# Substitutions in a nanobody against a DUF4365 domain-containing protein

The target is a DUF4365 domain-containing protein from Pseudonocardiaceae.

Target sequence: MTLDRRQHQGLFGEVFVRALAVAAGLTVAKTDPDVTGDDFLFGYPGQLAGTYFPRIEVQVKSWSRPNNGSPFWRYPMKVEHYNNLVYRTLIPRFLILVIVPENADQYVIGTHGHLRLQHAAYWASFTGRPEIDPRRRSTVTAEVPRTNLLTAGKLVELFEDSPPGEVLF

Starting nanobody, numbered sequentially along the chain: QVKLEESGGGLVQAGGSLRLSCAASGSISSLVLMGWFRQAPGKEREFVADIELEGDKPYYADSVKGRFTIYRDNYKNTVYLQMNSLKPEDTAVYYCNALDFEEGLYYWGQGTQVTVSS

Here is the predicted structure of the unmutated complex.
Amino acid sequence: MTLDRRQHQGLFGEVFVRALAVAAGLTVAKTDPDVTGDDFLFGYPGQLAGTYFPRIEVQVKSWSRPNNGSPFWRYPMKVEHYNNLVYRTLIPRFLILVIVPENADQYVIGTHGHLRLQHAAYWASFTGRPEIDPRRRSTVTAEVPRTNLLTAGKLVELFEDSPPGEVLF
Amino acid sequence: QVKLEESGGGLVQAGGSLRLSCAASGSISSLVLMGWFRQAPGKEREFVADIELEGDKPYYADSVKGRFTIYRDNYKNTVYLQMNSLKPEDTAVYYCNALDFEEGLYYWGQGTQVTVSS
Repeated sequence: MTLDRRQHQGLFGEVFVRALAVAAGLTVAKTDPDVTGDDFLFGYPGQLAGTYFPRIEVQVKSWSRPNNGSPFWRYPMKVEHYNNLVYRTLIPRFLILVIVPENADQYVIGTHGHLRLQHAAYWASFTGRPEIDPRRRSTVTAEVPRTNLLTAGKLVELFEDSPPGEVLF
Repeated sequence: QVKLEESGGGLVQAGGSLRLSCAASGSISSLVLMGWFRQAPGKEREFVADIELEGDKPYYADSVKGRFTIYRDNYKNTVYLQMNSLKPEDTAVYYCNALDFEEGLYYWGQGTQVTVSS
């Protein structure tokens, strides 16, 4: 008995990102809301850049698209979901795209010396970009820069992407 | 489950033209992209072109811009790749692909051989 391809790919992507967050020393909470299904809330357990216990929220998506030489991963999203990423919120939101092998047998390669999770994760912020009218189109291509490699160190740096202390009424 | 059937490959002299076709069938309502990758012997599979199914917006690899055109048939779930001014370096197996929005999964065809002789 195996998971279907959709569930299997999504669960592995979540494990990939959780491993990075744990390696970064972040607290990890899986959100209960089912709007996106794969959201994590990450917390820094202390003071960072003058803010105590800052938080970020991430959407995790996985796919197996081959490298195309473009400077961007072109990820299609529903306009409503894209618009949720453009709003300036109290907790900053990021898209994380995990590039995984097409064959799940290759998700993890183990040796006596290490366990390798394949292949890589990339991040993007869309905060402050123009909202798209969902009556004009149903989908939008979100561009995730191929230079935005997500490492444990970079994940911590994302907490500095926007001022977490701004309150908008 | 999506099935992709390619056709139109073959042997052509440099400077010639070919048109590839890819017909999609099955559970196709959530497809958002269809397109083409190619793989030459000893090389990695590389992107050629794709088309967004909402709005018919094409994208091309730099190596084929101006020579190749991707488009859809209004009557079918079929995507075409018109390949003009073919060069020997275009020789490859061309694979149709389709992206399912909800899954983030690709579907691949079995490939069609294109051979460009000098």

Every structure and every verdict on binding here comes from prediction, and none from measurement.

## Y59F

Y59, in CDR2 of the binder, rests against target R74. Replacing it with phenylalanine is computed to be neutral, and the starting sequence remains the current lead. F59 keeps the R74 contact and also meets target S70, which suggests that the tyrosine hydroxyl contributes little.

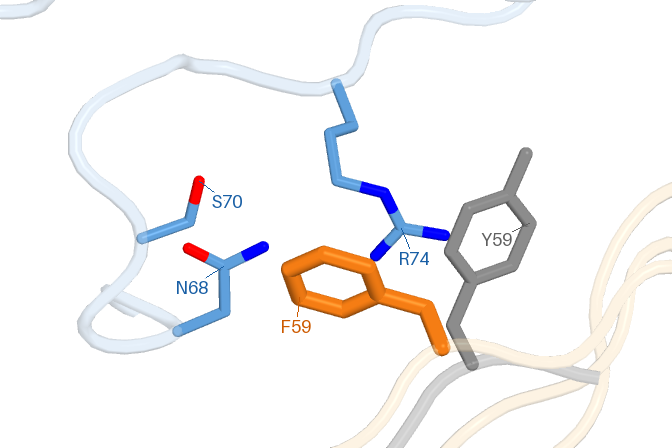
Y59F beside target N68, S70 and R74, with the old side chain in gray, the new one in orange and target residues in blue. The close-ups each come from a single predicted structure, whose polar contacts are dashed; only those that persist from model to model count as bonds in the text.

## Y59E

The next design exchanges the same tyrosine, which lies on target R74, for glutamate. The predicted effect is negative, and no reliable binding mode emerges. An acid might seem a natural partner for arginine, but the tolerance of phenylalanine implies that the ring's flat surface is more useful here than a charge.

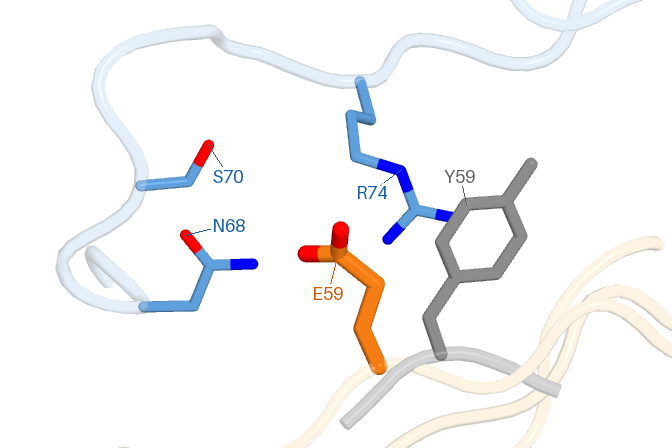
Y59E with target N68, S70 and R74.

## L105R

Binder L105, in CDR3, packs against target R5 and Q9. Arginine in its place is disfavored by the calculation. R105 still touches R5, bringing like charges together, and their repulsion is a plausible cause. Binder E103 also loses its contact with target R6, and binder W108 its hydrogen bond to target E102.

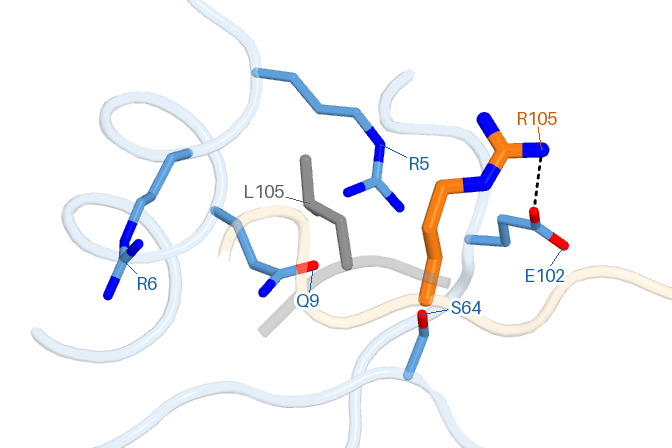
L105R with target R5, R6, Q9, S64 and E102.

## E54H

In CDR2, binder E54 lies against target R137 and S138 and forms hydrogen bonds with both the side chains and the backbone of S138 and T139. Substitution by histidine is computed to be unfavorable. H54 merely grazes T139. A carboxylate can accept hydrogen bonds from several directions at once, an arrangement that the imidazole ring apparently cannot reproduce.

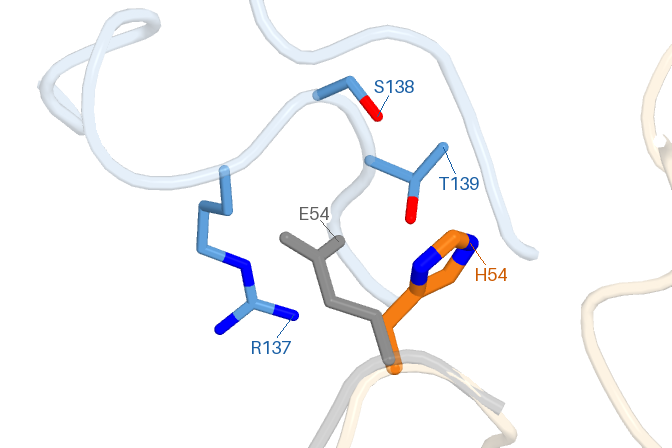
E54H with target R137, S138 and T139.

## D50W

Binder D50, also in CDR2, forms salt bridges with target R65 and R74. With tryptophan there, the predicted effect is strongly negative, and the nanobody cannot be placed with confidence. The substitution removes the arginines' counter-charge and adds considerable bulk, either of which could be responsible.

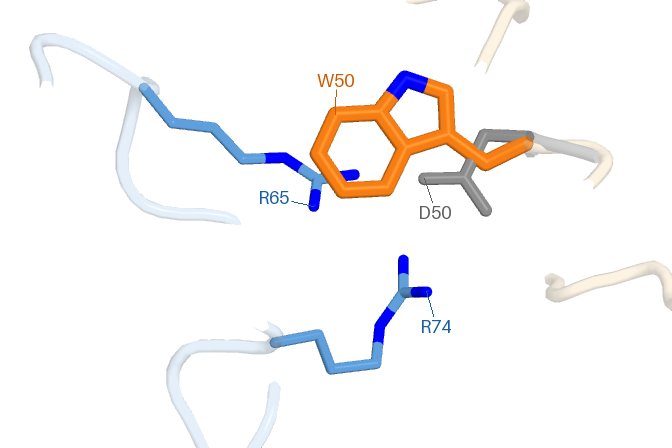
D50W overlaid on the earlier design's pose, with target R65 and R74.

## G104K

G104, in the binder's CDR3, makes a backbone hydrogen bond to target Q9. The calculation favors lysine at this position, and G104K becomes the current lead.

The nanobody settles into a different pose, in which K104 forms a backbone hydrogen bond to target W63 and packs against Y75 and P76. Binder V32 moves from target P76 to T139, binder L33 gains target R74, and binder E52 bonds to the backbone of target T141. In the framework, F37 and F47 give up their contacts with target P66 and N68, respectively.

Lysine makes no salt bridge here, so its value may lie in a long hydrocarbon stem that offers packing unavailable to glycine. That contribution cannot be separated from the wider rearrangement.

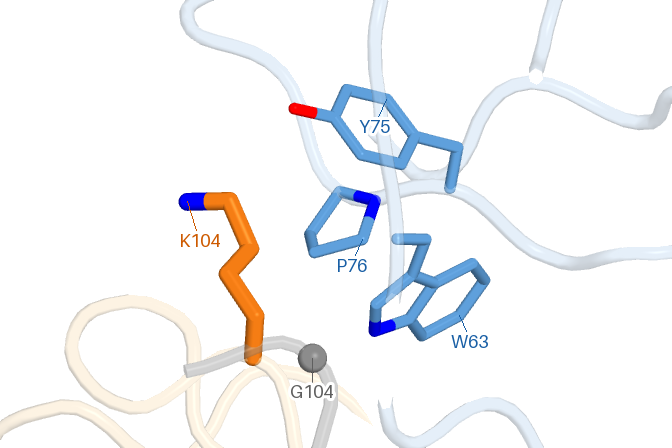
G104K with target W63, Y75 and P76, the old binder overlaid on the new pose.

## Y106H

In the current lead, CDR3 residue Y106 sits against target W63, P66 and N67. A change to histidine is strongly disfavored. H106 lies instead on target S64 and R65, and the pose shifts, with binder V32, F37 and F47 regaining their starting partners. The smaller, more polar ring seems unable to hold the arrangement that came with K104.

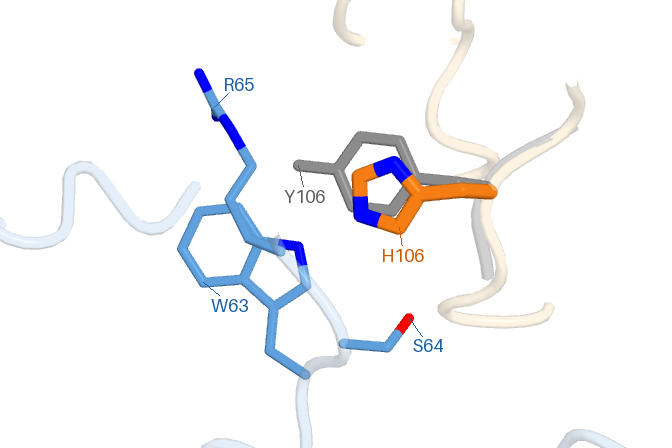
Y106H with target W63, S64 and R65, the old binder superposed on the new pose.

## Y106N

This design puts asparagine in place of the tyrosine that spans target W63, P66 and N67. The predicted effect is negative. N106 packs only against target R65, while the pose changes and binder V32 and L33 return to target P76. A short amide probably offers too little surface, although the contacts do not explain why it costs less than histidine.

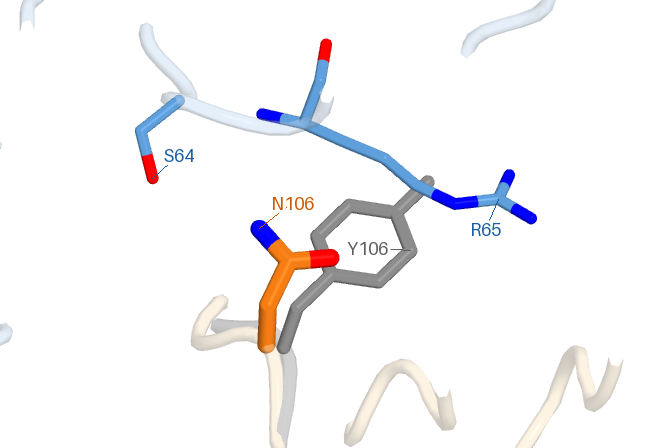
Y106N with target S64 and R65, the old binder overlaid on the new pose.

## D56G

Binder D56, in CDR2, has no persistent contact with the target. Its replacement by glycine is computed to be favorable, making G104K+D56G the current lead. G56 makes no lasting contact either, so the interface does not account for the gain. Glycine might ease the turn that carries E54, but this is conjecture.

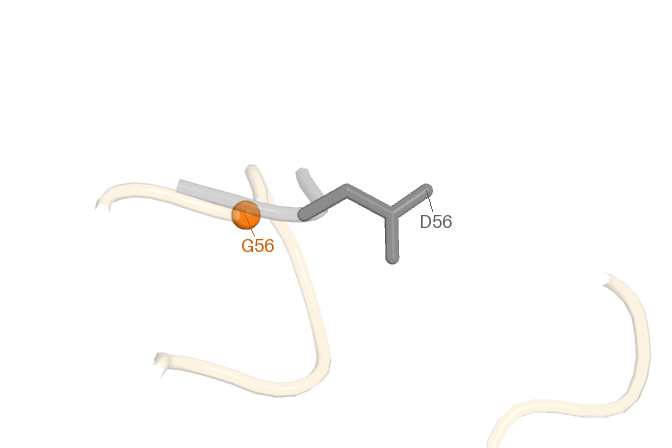
D56G, with no target residue near enough to be drawn.

## Y106T

Binder Y106, still against target W63, P66 and N67, is now changed to threonine. The calculation disfavors this by a wide margin. T106 only brushes target R5, S64 and R65, and in the altered pose binder L33 leaves target R74 and binder F47 leaves target S70. A short, branched side chain presumably cannot cover the patch that the ring occupies.

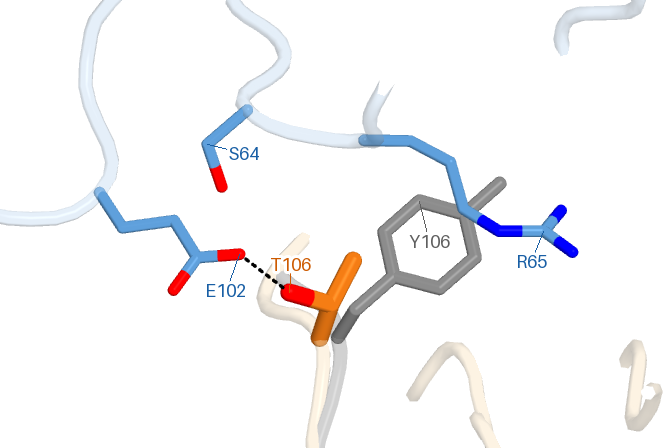
Y106T with target S64, R65 and E102, the old binder superposed on the new pose.

## F101M

F101, in the binder's CDR3, contacts target P76, M77, K78 and T139. Methionine here is computed to be highly unfavorable. M101 retains the other partners but loses P76, and the nanobody shifts. Although binder D50 recovers its salt bridge to target R65, binder L33 and F47 lose their contacts with target R74 and S70. Aromatic rings pack well against proline, and a flexible chain may be a poor substitute despite being hydrophobic.

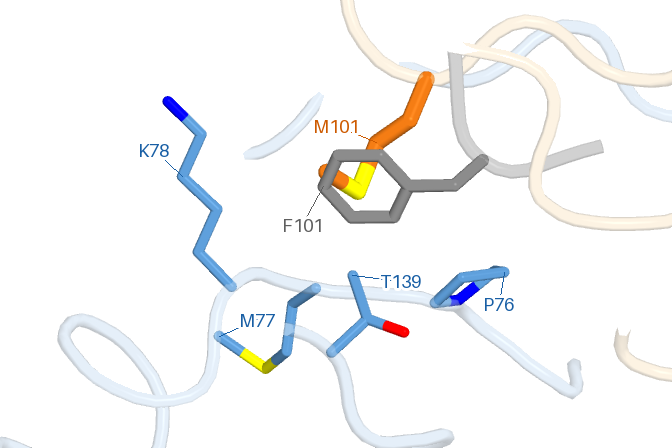
F101M with target P76, M77, K78 and T139.

## Y106L

Leucine replaces binder Y106 at its site on target W63, P66 and N67. The predicted effect is large and negative. L106 keeps P66 and picks up target R65, but loses W63 and N67. The pose again moves, breaking the bond from binder E52 to the backbone of target T141. Hydrophobicity alone therefore appears insufficient at this position.

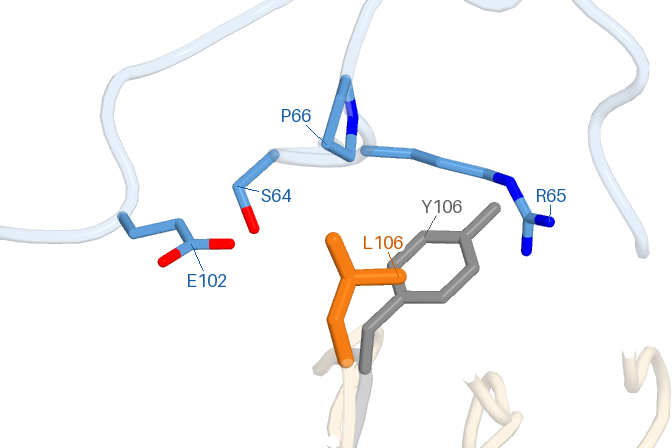
Y106L with target S64, R65, P66 and E102, the old binder overlaid on the new pose.

## E103Y

Binder E103, in CDR3, makes only glancing contact with target R6. Tyrosine in its place is heavily disfavored. Y103 does pack against R6, but the nanobody is repositioned, and binder L33, F37 and F47 part from target R74, N67 and S70, respectively. The local gain may come at the expense of the overall fit, and losing an acid near an arginine could add to the cost.

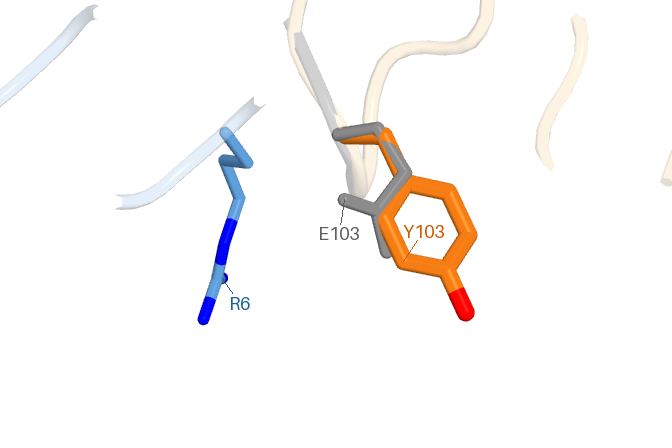
E103Y with target R6, the old binder superposed on the new pose.

## L105A

In the current lead, binder L105 rests on target R65. Shortening it to alanine leaves predicted binding essentially unchanged, and the leucine is retained. A105 still reaches R65, so the outer part of the side chain seems dispensable in this pose.

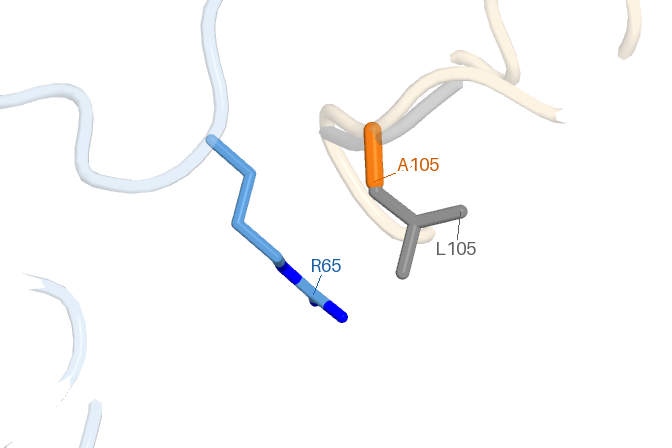
L105A with target R65.

## V32Q

Binder V32, in CDR1, packs against target T139. Glutamine is computed to be very unfavorable, and the design yields no dependable pose. One possibility is that a longer, polar side chain does not fit a space suited to compact valine.

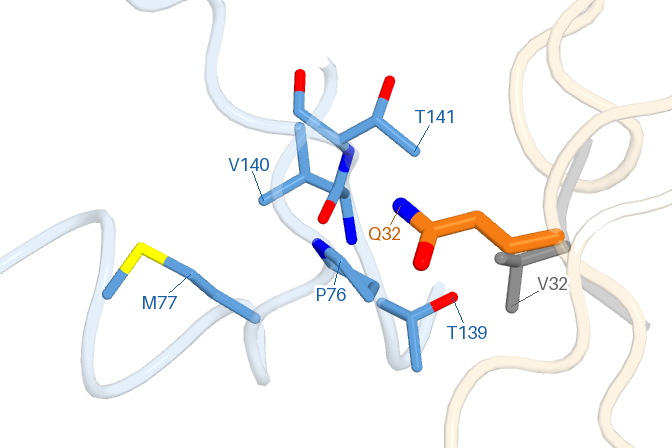
V32Q overlaid on the earlier design's pose, with target P76, M77, T139, V140 and T141.

## Y106R

Arginine takes the place of binder Y106, whose ring meets target W63, P66 and N67. The predicted effect is sharply negative. R106 only skims target R65, P66 and N67, and binder L33 loses target R74. Proximity to the positive R65 may hurt, but the explanation common to all the replacements at this position is the loss of tyrosine's broad ring and its contact with W63.

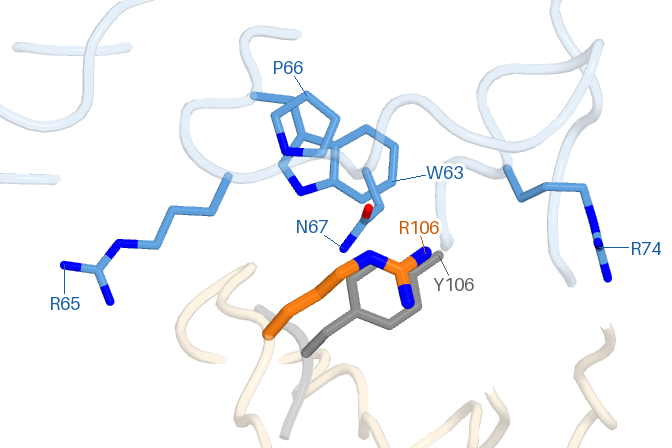
Y106R with target W63, R65, P66, N67 and R74.

## What the predictions favor at this target

The best design overall is G104K+D56G. The calculation favors it strongly over the starting nanobody, although its modelled interface is only moderately confident.

Final sequence: QVKLEESGGGLVQAGGSLRLSCAASGSISSLVLMGWFRQAPGKEREFVADIELEGGKPYYADSVKGRFTIYRDNYKNTVYLQMNSLKPEDTAVYYCNALDFEEKLYYWGQGTQVTVSS

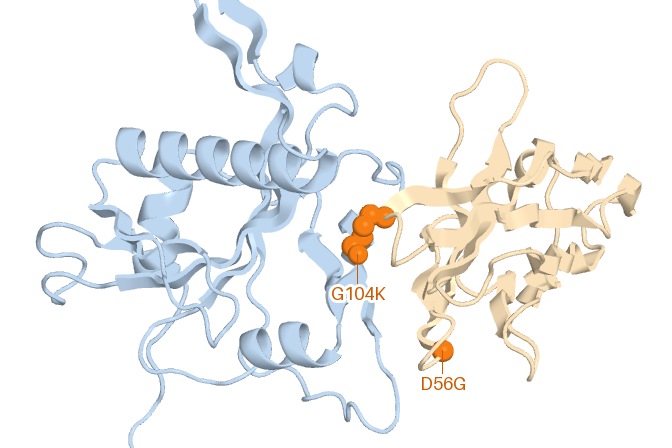
The whole final complex, with the target in pale blue, the binder in pale orange and the side chains that differ from the start as orange spheres.

The predictions favor close CDR3 packing on the target surface around W63 and P76. Binder position 106 prefers tyrosine to every alternative tried, position 101 prefers phenylalanine to methionine, and position 104 prefers lysine to glycine. L99 shares this surface but is untested. Nearby, compact valine is preferred to glutamine at binder position 32, against target T139.

In CDR2, the predictions favor acids facing the target's arginines and hydrogen-bond donors: D50 at target R74, and E54 along the target segment from R137 to T139. Binder E52 also engages target R137 and T141, though it is never varied. Either aromatic residue serves at position 59 in the starting design, and glycine is favored at 56 without touching the target.

Binder position 105 tolerates alanine, but positive charge there is disfavored when it lies beside target R5. The calculations also argue against an acid at 59, against replacing the aromatic rings at 101 and 106, and against trading the acids at 50, 54 and 103 for rings. Several costly substitutions draw the nanobody back toward its starting contacts, so a new local contact is best judged by whether the rest of the predicted interface survives it.